The target is a 2Fe-2S ferredoxin-type domain-containing protein from Betaproteobacteria.

Target sequence: MTRIRFVSEGGQLLNESDAQPGDNLLDIARLADVPLHWRCGQGTCGTCKVRIVAGMDMPQRPGRKERNVLLRAGVISQELAGQGEWREAQPWRLACHLLVEERDWVVSCPDF

Starting nanobody binder, numbered sequentially along its chain: EVQLVESGGGLVQAGGSLRLSCVASGITLGNYILAWYRQPPGNERDWVATIWGTDTLYADSVKGRFTVSRDNAKNTLYLQMNSLEPEDTATYYCWDLRHEIWGQGTLVTVSS

Modelled complex:
Amino acid sequence: MTRIRFVSEGGQLLNESDAQPGDNLLDIARLADVPLHWRCGQGTCGTCKVRIVAGMDMPQRPGRKERNVLLRAGVISQELAGQGEWREAQPWRLACHLLVEERDWVVSCPDF
Amino acid sequence: EVQLVESGGGLVQAGGSLRLSCVASGITLGNYILAWYRQPPGNERDWVATIWGTDTLYADSVKGRFTVSRDNAKNTLYLQMNSLEPEDTATYYCWDLRHEIWGQGTLVTVSS
């Protein structure tokens, strides 16, 4: 069992949930009633962006679609969007593209 | 000007202890999300620990040996490092998520 904790940008706990490796992070957030923004459910609109502030392994390998959406959302540089391998501190990710791994994560959810 | 300044690094023998400090100026750290990262010589930066509110999460390699804390009156983030091993040799950086800034780093060298 992997524990996922969702926090506000200020660090206050919003909710937490147990998960299994391979679970979709957006699905976990929705089941936990976390007020995470989402709009299309297809991973193309950028509204499910979060930061993984603890526990994410390095390197990160977000797919090209995720990187392009994050670039359009204005949260990563064009240089980073062109790299298939990241070593970012507390990286921006799309919850709808992100699968839970073995390590516990703390996920920071942007305020409205 | 917003700055983070790490200090407290140095040379220590295996099994020893060090306490690192990260002092913020131009901002108030508060109870926001803060983290420690480290970069071993010739290697890439790795996550060490994150603190949010009163909660913490640690990388597996440092659990039980390292403790992160903060002192809001001194606007300072701490990393207490006990039972140091040569593998802990690295430049240690603090990171402030809210302002997305790094400190300049403090070198820790653990000799066998």

Every structure and outcome here comes from computation, not from measurement at the bench.

## Mutant 1: E100Y

Q: What happens when E100Y puts an aromatic ring into CDR3 of the starting design, the first parent?

A: Predicted affinity falls. The binder's Glu100 forms a salt bridge with target Arg51, which neutral tyrosine cannot reproduce, and the mutant has no reliably modelled binding position. The lost charge or the added bulk may be responsible. The parent, always the best design so far, stays as it is.

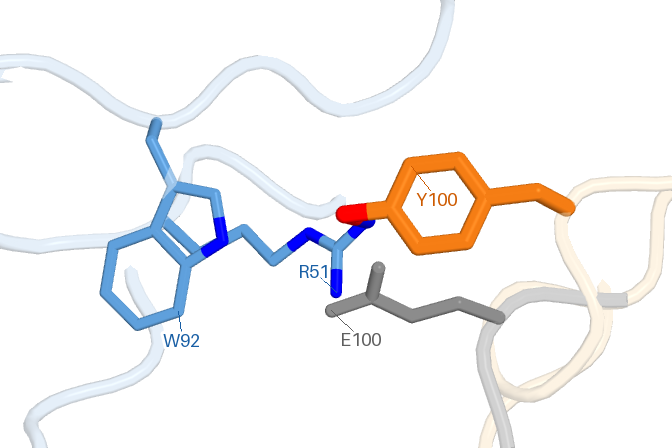
E100Y is shown with the old side chain in gray, the new one in orange, and target Arg51 and Trp92 in blue. Here and below, any dashes link polar atoms that lie close in one sampled model; the text goes by what most predictions agree on, which may be fewer bonds.

## Mutant 2: I33V and G53F

Q: How does the binder fare with I33V in CDR1 and G53F in CDR2?

A: It loses predicted affinity. In the parent, Ile33 rests against target Gly11 and Val53, while Gly53 makes no lasting contact. The pair trims a contacting side chain and adds a large ring where there was none. The resulting complex is too uncertain to assign blame, and neither replacement is kept.

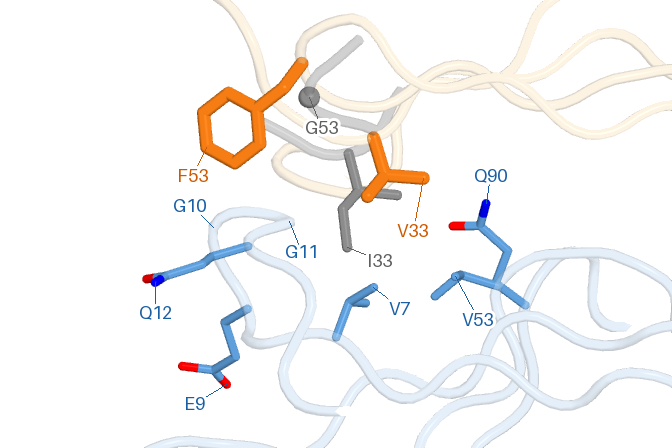
I33V and G53F appear with target residues including Val7, Gly11 and Val53.

## Mutant 3: E100D

Q: What is the effect of E100D, which shortens this CDR3 side chain but keeps its charge?

A: Predicted affinity drops, so Glu100 stays. Aspartate is one methylene shorter and may reach target Arg51 less easily. Without a dependable structure for the mutant, that remains a guess.

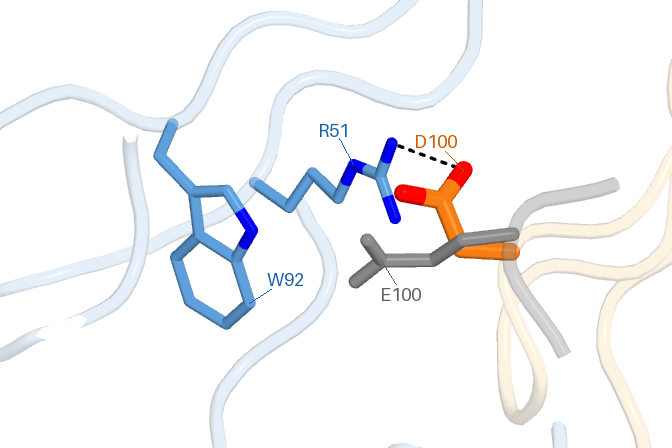
E100D is drawn beside target Arg51 and Trp92.

## Mutant 4: L57Y

Q: What does L57Y in CDR2 do to the starting design?

A: It lowers predicted affinity and is set aside. The binder's Leu57 lies against target Ala54 and Asp104. Tyrosine brings a larger, flatter side chain with a hydroxyl, but the mutant cannot be placed on the target with confidence, so contacts offer no explanation.

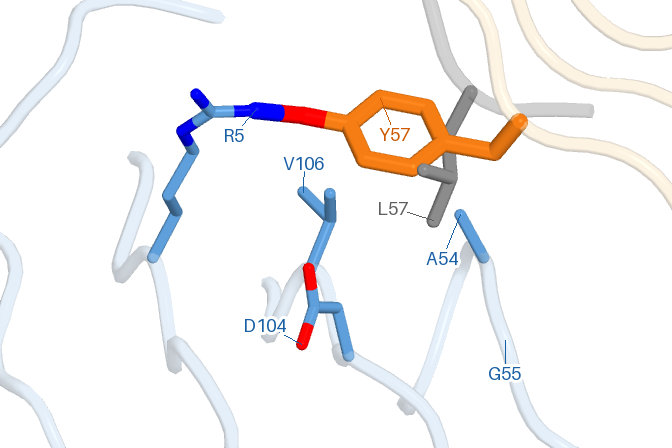
L57Y is shown near target Arg5, Ala54, Asp104 and Val106.

## Mutant 5: Y32H and L57N

Q: What comes of pairing Y32H in CDR1 with L57N in CDR2?

A: Predicted affinity falls, and the parent stands. Histidine offers a smaller ring where binder Tyr32 covers target Gly10, and asparagine puts a polar amide where Leu57 meets target Ala54 and Asp104. Either could weaken nonpolar packing, though no trustworthy bound arrangement emerges to show it.

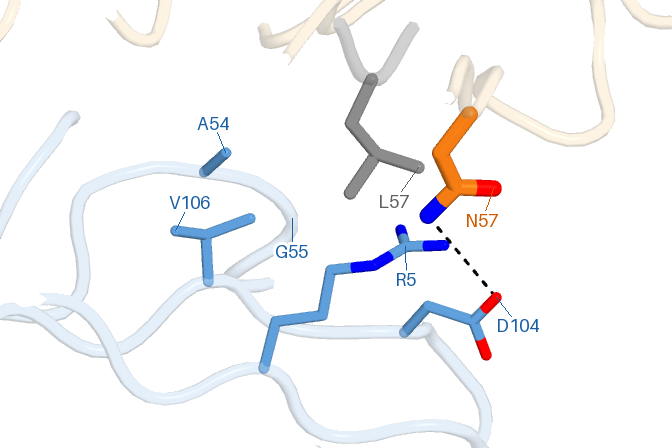
L57N appears with target residues including Ala54 and Asp104.

## Mutant 6: Y32R and L57V

Q: And if the same two positions take Y32R and L57V?

A: This pair also reduces predicted affinity and is dropped. A flexible, charged arginine replaces the ring over target Gly10, while valine has less reach than leucine toward target Ala54 and Asp104. The mutant's placement is unresolved, and the two effects cannot be separated.

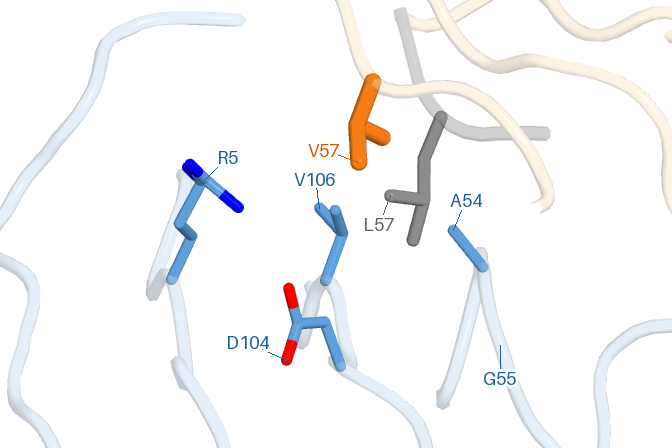
L57V is drawn near target Ala54, Asp104 and Val106.

## Mutant 7: H99V

Q: How does H99V in CDR3 compare with the parent?

A: Predicted affinity rises. Neither histidine nor valine holds a steady contact with the target here, but elsewhere a backbone hydrogen bond appears between binder Arg45 and target Arg87. The benefit is presumably indirect, perhaps through the shape that a branched valine gives CDR3. H99V is carried forward.

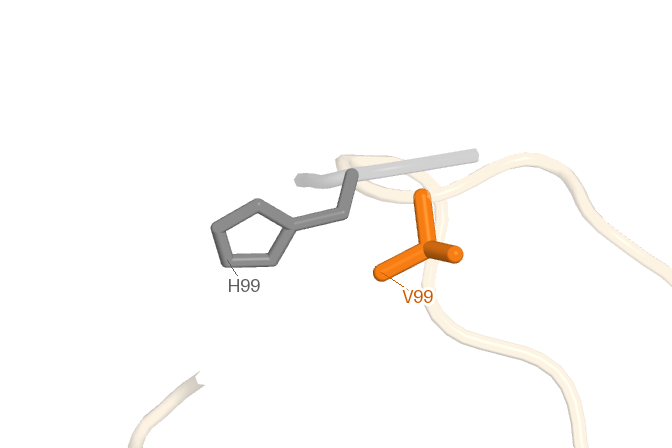
H99V is shown with no target residue close enough to draw.

## Mutant 8: L57Y

Q: What does L57Y do in a parent that carries Val99?

A: This time it raises predicted affinity. Where binder Leu57 touches target Ala54 and Asp104, Tyr57 spreads across target Arg5, Ala54 and Val106, a surface that plausibly suits a broad ring. The framework adjusts too: binder Glu44 gains packing with target Pro59 and loses it with Arg87, and the recent hydrogen bond from binder Arg45 disappears.

Since the same replacement has the opposite outcome in mutant 4, its value evidently depends on the rest of the binder. Tyr57 joins Val99 in the parent.

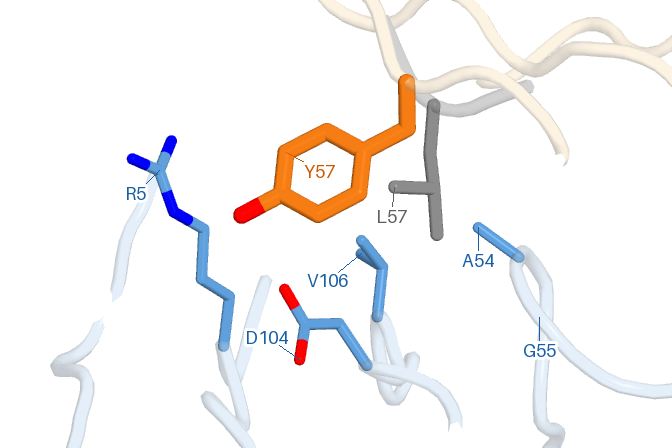
L57Y appears among target Arg5, Ala54, Asp104 and Val106.

## Mutant 9: D55R

Q: What follows from reversing a CDR2 charge with D55R?

A: Predicted affinity falls sharply, so the parent keeps Asp55. That residue has no consistent partner on the target, and the mutant yields no convincing complex, so contacts do not explain the loss. Arginine might disturb the loop or be repelled by nearby target Arg5.

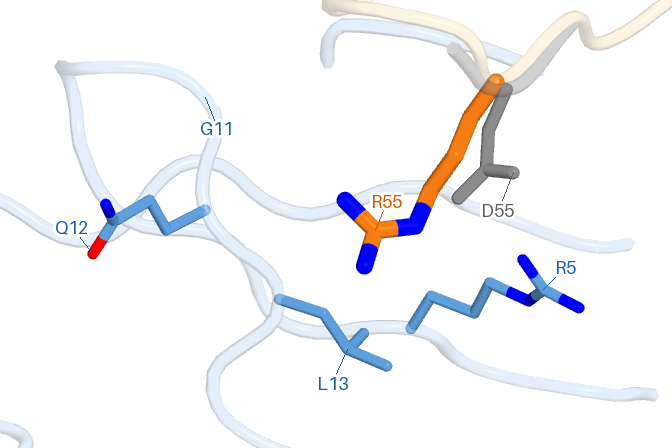
D55R, laid onto the parent's pose, is shown with target Arg5, Gly11, Gln12 and Leu13.

## Mutant 10: Y58A and E100Q

Q: What is the result of Y58A in CDR2 together with E100Q in CDR3?

A: Predicted affinity goes up. Binder position 58 has no steady target contact before or after. Gln100 gives up the salt bridge and only grazes target Arg51 and Gln90. Elsewhere, binder Thr50 gains packing against target Val53, Tyr57 trades target Val106 for Asp104, and binder Glu44 is no longer near the like charge of target Glu85.

The salt bridge thus appears dispensable in this setting, although neither replacement can be credited alone. Both pass into the parent.

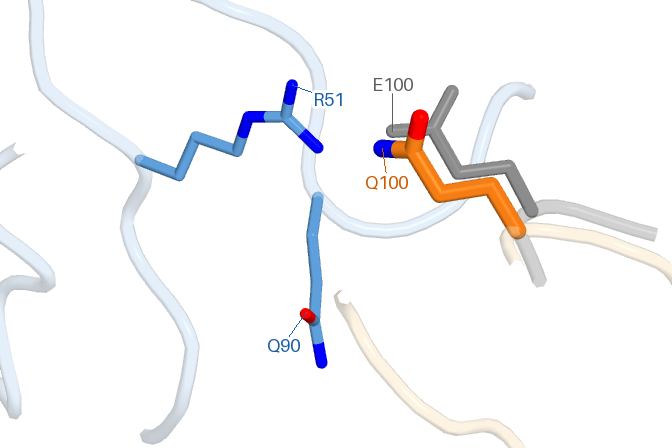
E100Q is drawn with target Arg51 and Gln90.

## Mutant 11: D55R

Q: How does D55R behave now that Ala58 and Gln100 are present?

A: Again the fall in predicted affinity is large, and the replacement is rejected. Binder Asp55 still lacks a stable contact, and the arginine version still has no reliable placement. The repeat suggests that loop shape or local charge matters here even without direct contact.

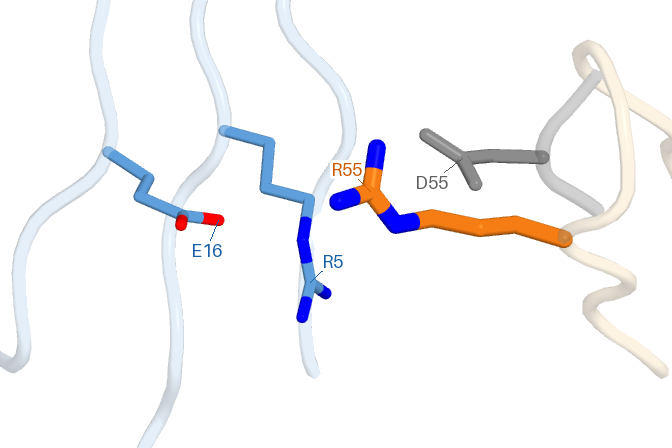
D55R is shown near target Arg5 and Glu16.

## Mutant 12: Y32R

Q: What does Y32R in CDR1 do as a single replacement?

A: Predicted affinity drops steeply. The parent's Tyr32 lies on target Gly10, whose lack of a side chain lets a flat ring approach the backbone. Arginine probably covers that spot less well, though the mutant's bound structure is uncertain. Tyr32 is retained.

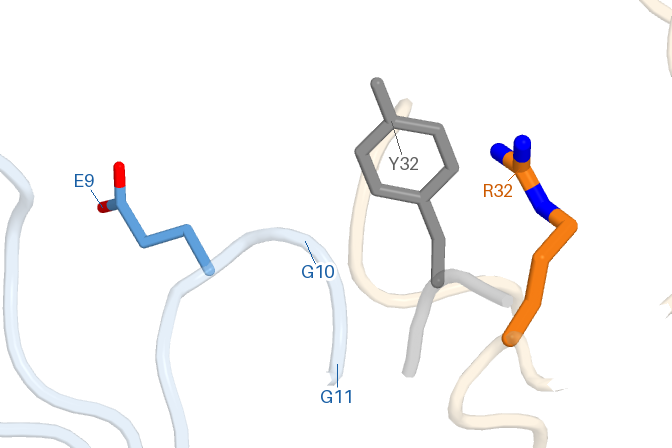
Y32R appears beside target Glu9, Gly10 and Gly11.

## Mutant 13: L97H

Q: What happens when L97H places a polar ring in CDR3?

A: Predicted affinity declines. Binder Leu97 nestles against target Arg51, Val53 and Gln90. Histidine keeps the packing with the first two, adds target Ser108, and hydrogen bonds to both Gln90 and Ser108. Burying a polar group costs it interactions with water, and the new bonds may not repay that cost. Leucine stays.

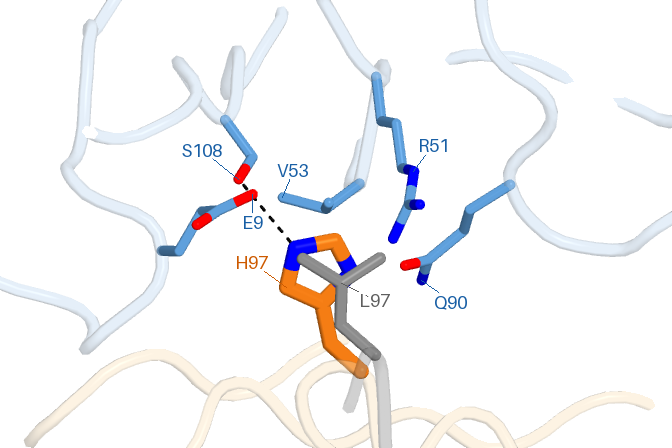
L97H is drawn among target Arg51, Val53, Gln90 and Ser108.

## Mutant 14: I33V

Q: How does the parent respond to I33V alone in CDR1?

A: Its predicted affinity falls a long way, so Ile33 remains. Valine is just one carbon smaller and still touches target Val53. Nearby, however, binder Thr50 loses its packing with target Val53, and binder Trp52 loses target Arg5 and Val106, which Tyr57 picks up. Isoleucine may help hold the neighboring CDR2 residues against the target.

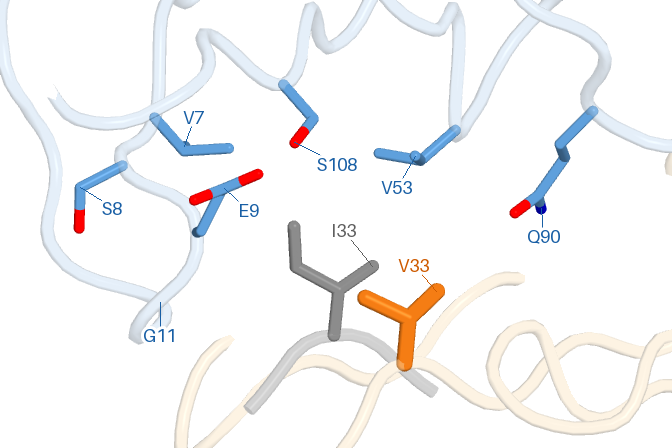
I33V is shown with target residues including Val7, Gly11 and Val53.

## Mutant 15: Y57A

Q: What is the effect of Y57A in CDR2?

A: The loss of predicted affinity is large. In this parent, Tyr57 leans on target Ala54 and Asp104, and a lone methyl group is probably too short to do the same. No dependable complex is modelled for the mutant, and tyrosine is kept.

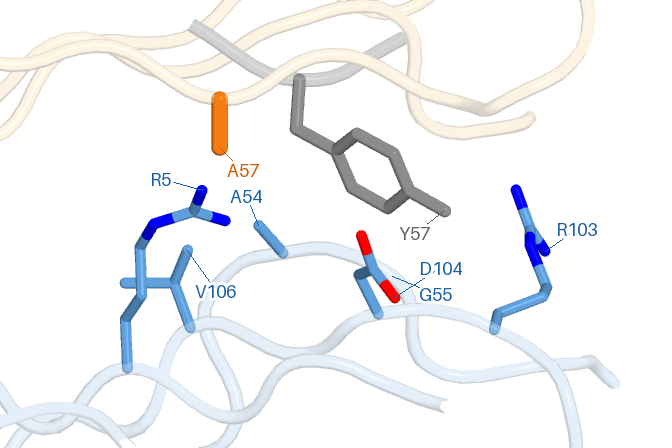
Y57A appears near target Ala54, Asp104 and Val106.

## Mutant 16: L97G

Q: What comes of L97G in CDR3?

A: Predicted affinity plunges. Leucine's packing with target Arg51, Val53 and Gln90 dwindles to a faint touch on Arg51. The binder shifts, its Tyr32 leaves target Gly10, and its Thr50 loses both packing and a hydrogen bond with target Val53. Leu97 seems to help seat the whole interface, and glycine may also loosen the loop. The parent is unchanged.

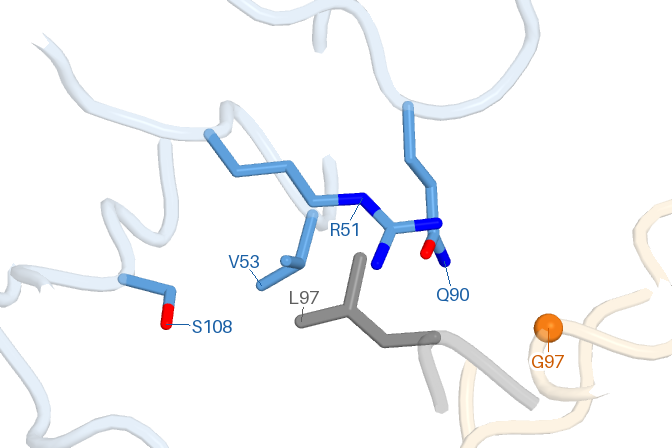
L97G is drawn with target Arg51, Val53, Gln90 and Ser108.

## Mutant 17: G53S

Q: How does the binder fare with G53S in CDR2?

A: Predicted affinity is much lower, and Gly53 stays. This glycine only brushes target Gly11, and the serine mutant has no well-defined place on the target. There may be too little room for a side chain, or the loop may need a backbone turn that favors glycine.

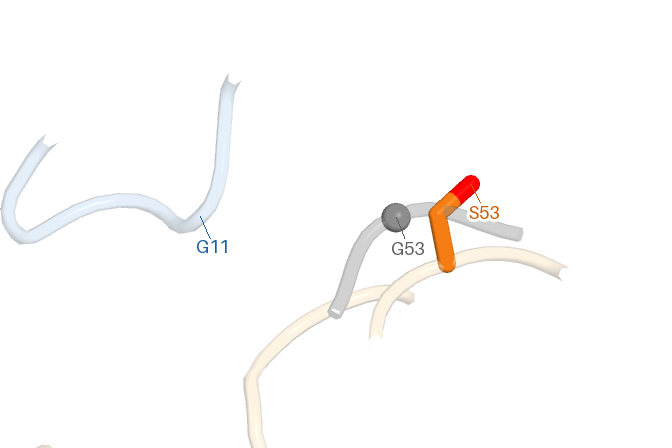
G53S is shown beside target Gly11.

## Mutant 18: L29R and L34N

Q: What happens when two CDR1 leucines change through L29R and L34N?

A: Predicted affinity rises greatly, and both replacements are kept. Neither leucine has a steady target contact, nor does the new Arg29, but Asn34 hydrogen bonds to target Gln90, as suits an amide that can both donate and accept.

The binder also shifts. Its Asp46 gains a salt bridge with target Arg103, while its Trp52 meets target Val53 and hydrogen bonds to the backbone of target Ser8. In exchange, binder Tyr32 and Ile33 leave target Gly10 and Val53, respectively, and binder Tyr37 loses its hydrogen bond to Gln90. The gain may reflect this whole rearrangement and cannot be assigned to either replacement alone.

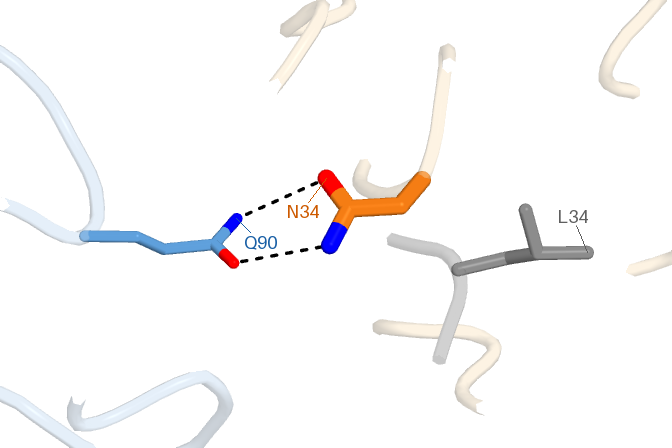
L34N is drawn with target Gln90.

## The final design

Mutant 18 is the best design overall, with predicted affinity far above that of the start and a confidently modelled interface. It carries L29R, L34N, L57Y, Y58A, H99V and E100Q.

Final sequence: EVQLVESGGGLVQAGGSLRLSCVASGITRGNYINAWYRQPPGNERDWVATIWGTDTYAADSVKGRFTVSRDNAKNTLYLQMNSLEPEDTATYYCWDLRVQIWGQGTLVTVSS

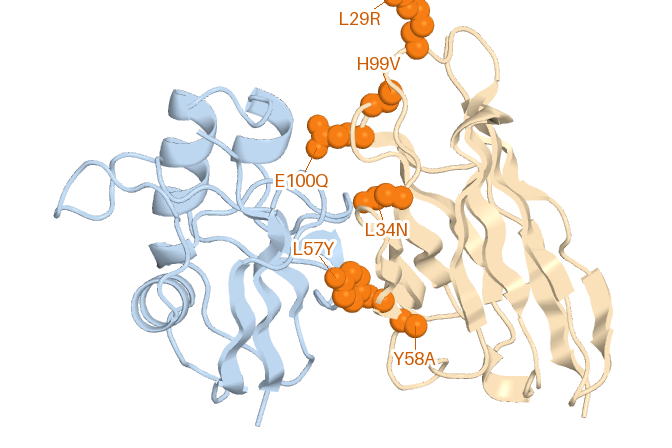
The whole final complex shows the target in pale blue, the binder in pale orange, and side chains that differ from the start as orange spheres.

## What this target wants from a binder

The predictions favor a broad aromatic and nonpolar face built from both loops and framework. In CDR2, Trp52 covers target Val7, Glu9, Val53 and Ser108, while Tyr57 lies on target Ala54 and Val106. That tyrosine is favored over leucine only once Val99 is present. In CDR3, Trp95 meets target Glu88 and Ala89, and position 97 prefers leucine to histidine or glycine against target Arg51 and Gln90. Framework Tyr37 and Trp102 cover target Met58 and Ala89, and framework Trp47 covers target Ala54, Gly55 and Arg103.

Polar contacts complete the modelled interface. Binder Asn34 hydrogen bonds to target Gln90 and binder Thr50 to the backbone of target Val53, while binder Glu44 and Asp46 pair with target Arg87 and Arg103. The framework residues, Thr50, Trp52 and Trp95 are never replaced, so their importance is inferred from contacts alone.

In the binders where they are tried, the predictions disfavor arginine at 32 or 55, a side chain at 53, and smaller residues at 33, 57 or 97. Tyrosine and aspartate are disfavored at 100, although glutamine is accepted alongside Ala58. Extra hydrogen bonds do not by themselves raise predicted affinity, and because a preference can change with the parent, each is worth rechecking after the binder shifts on the target.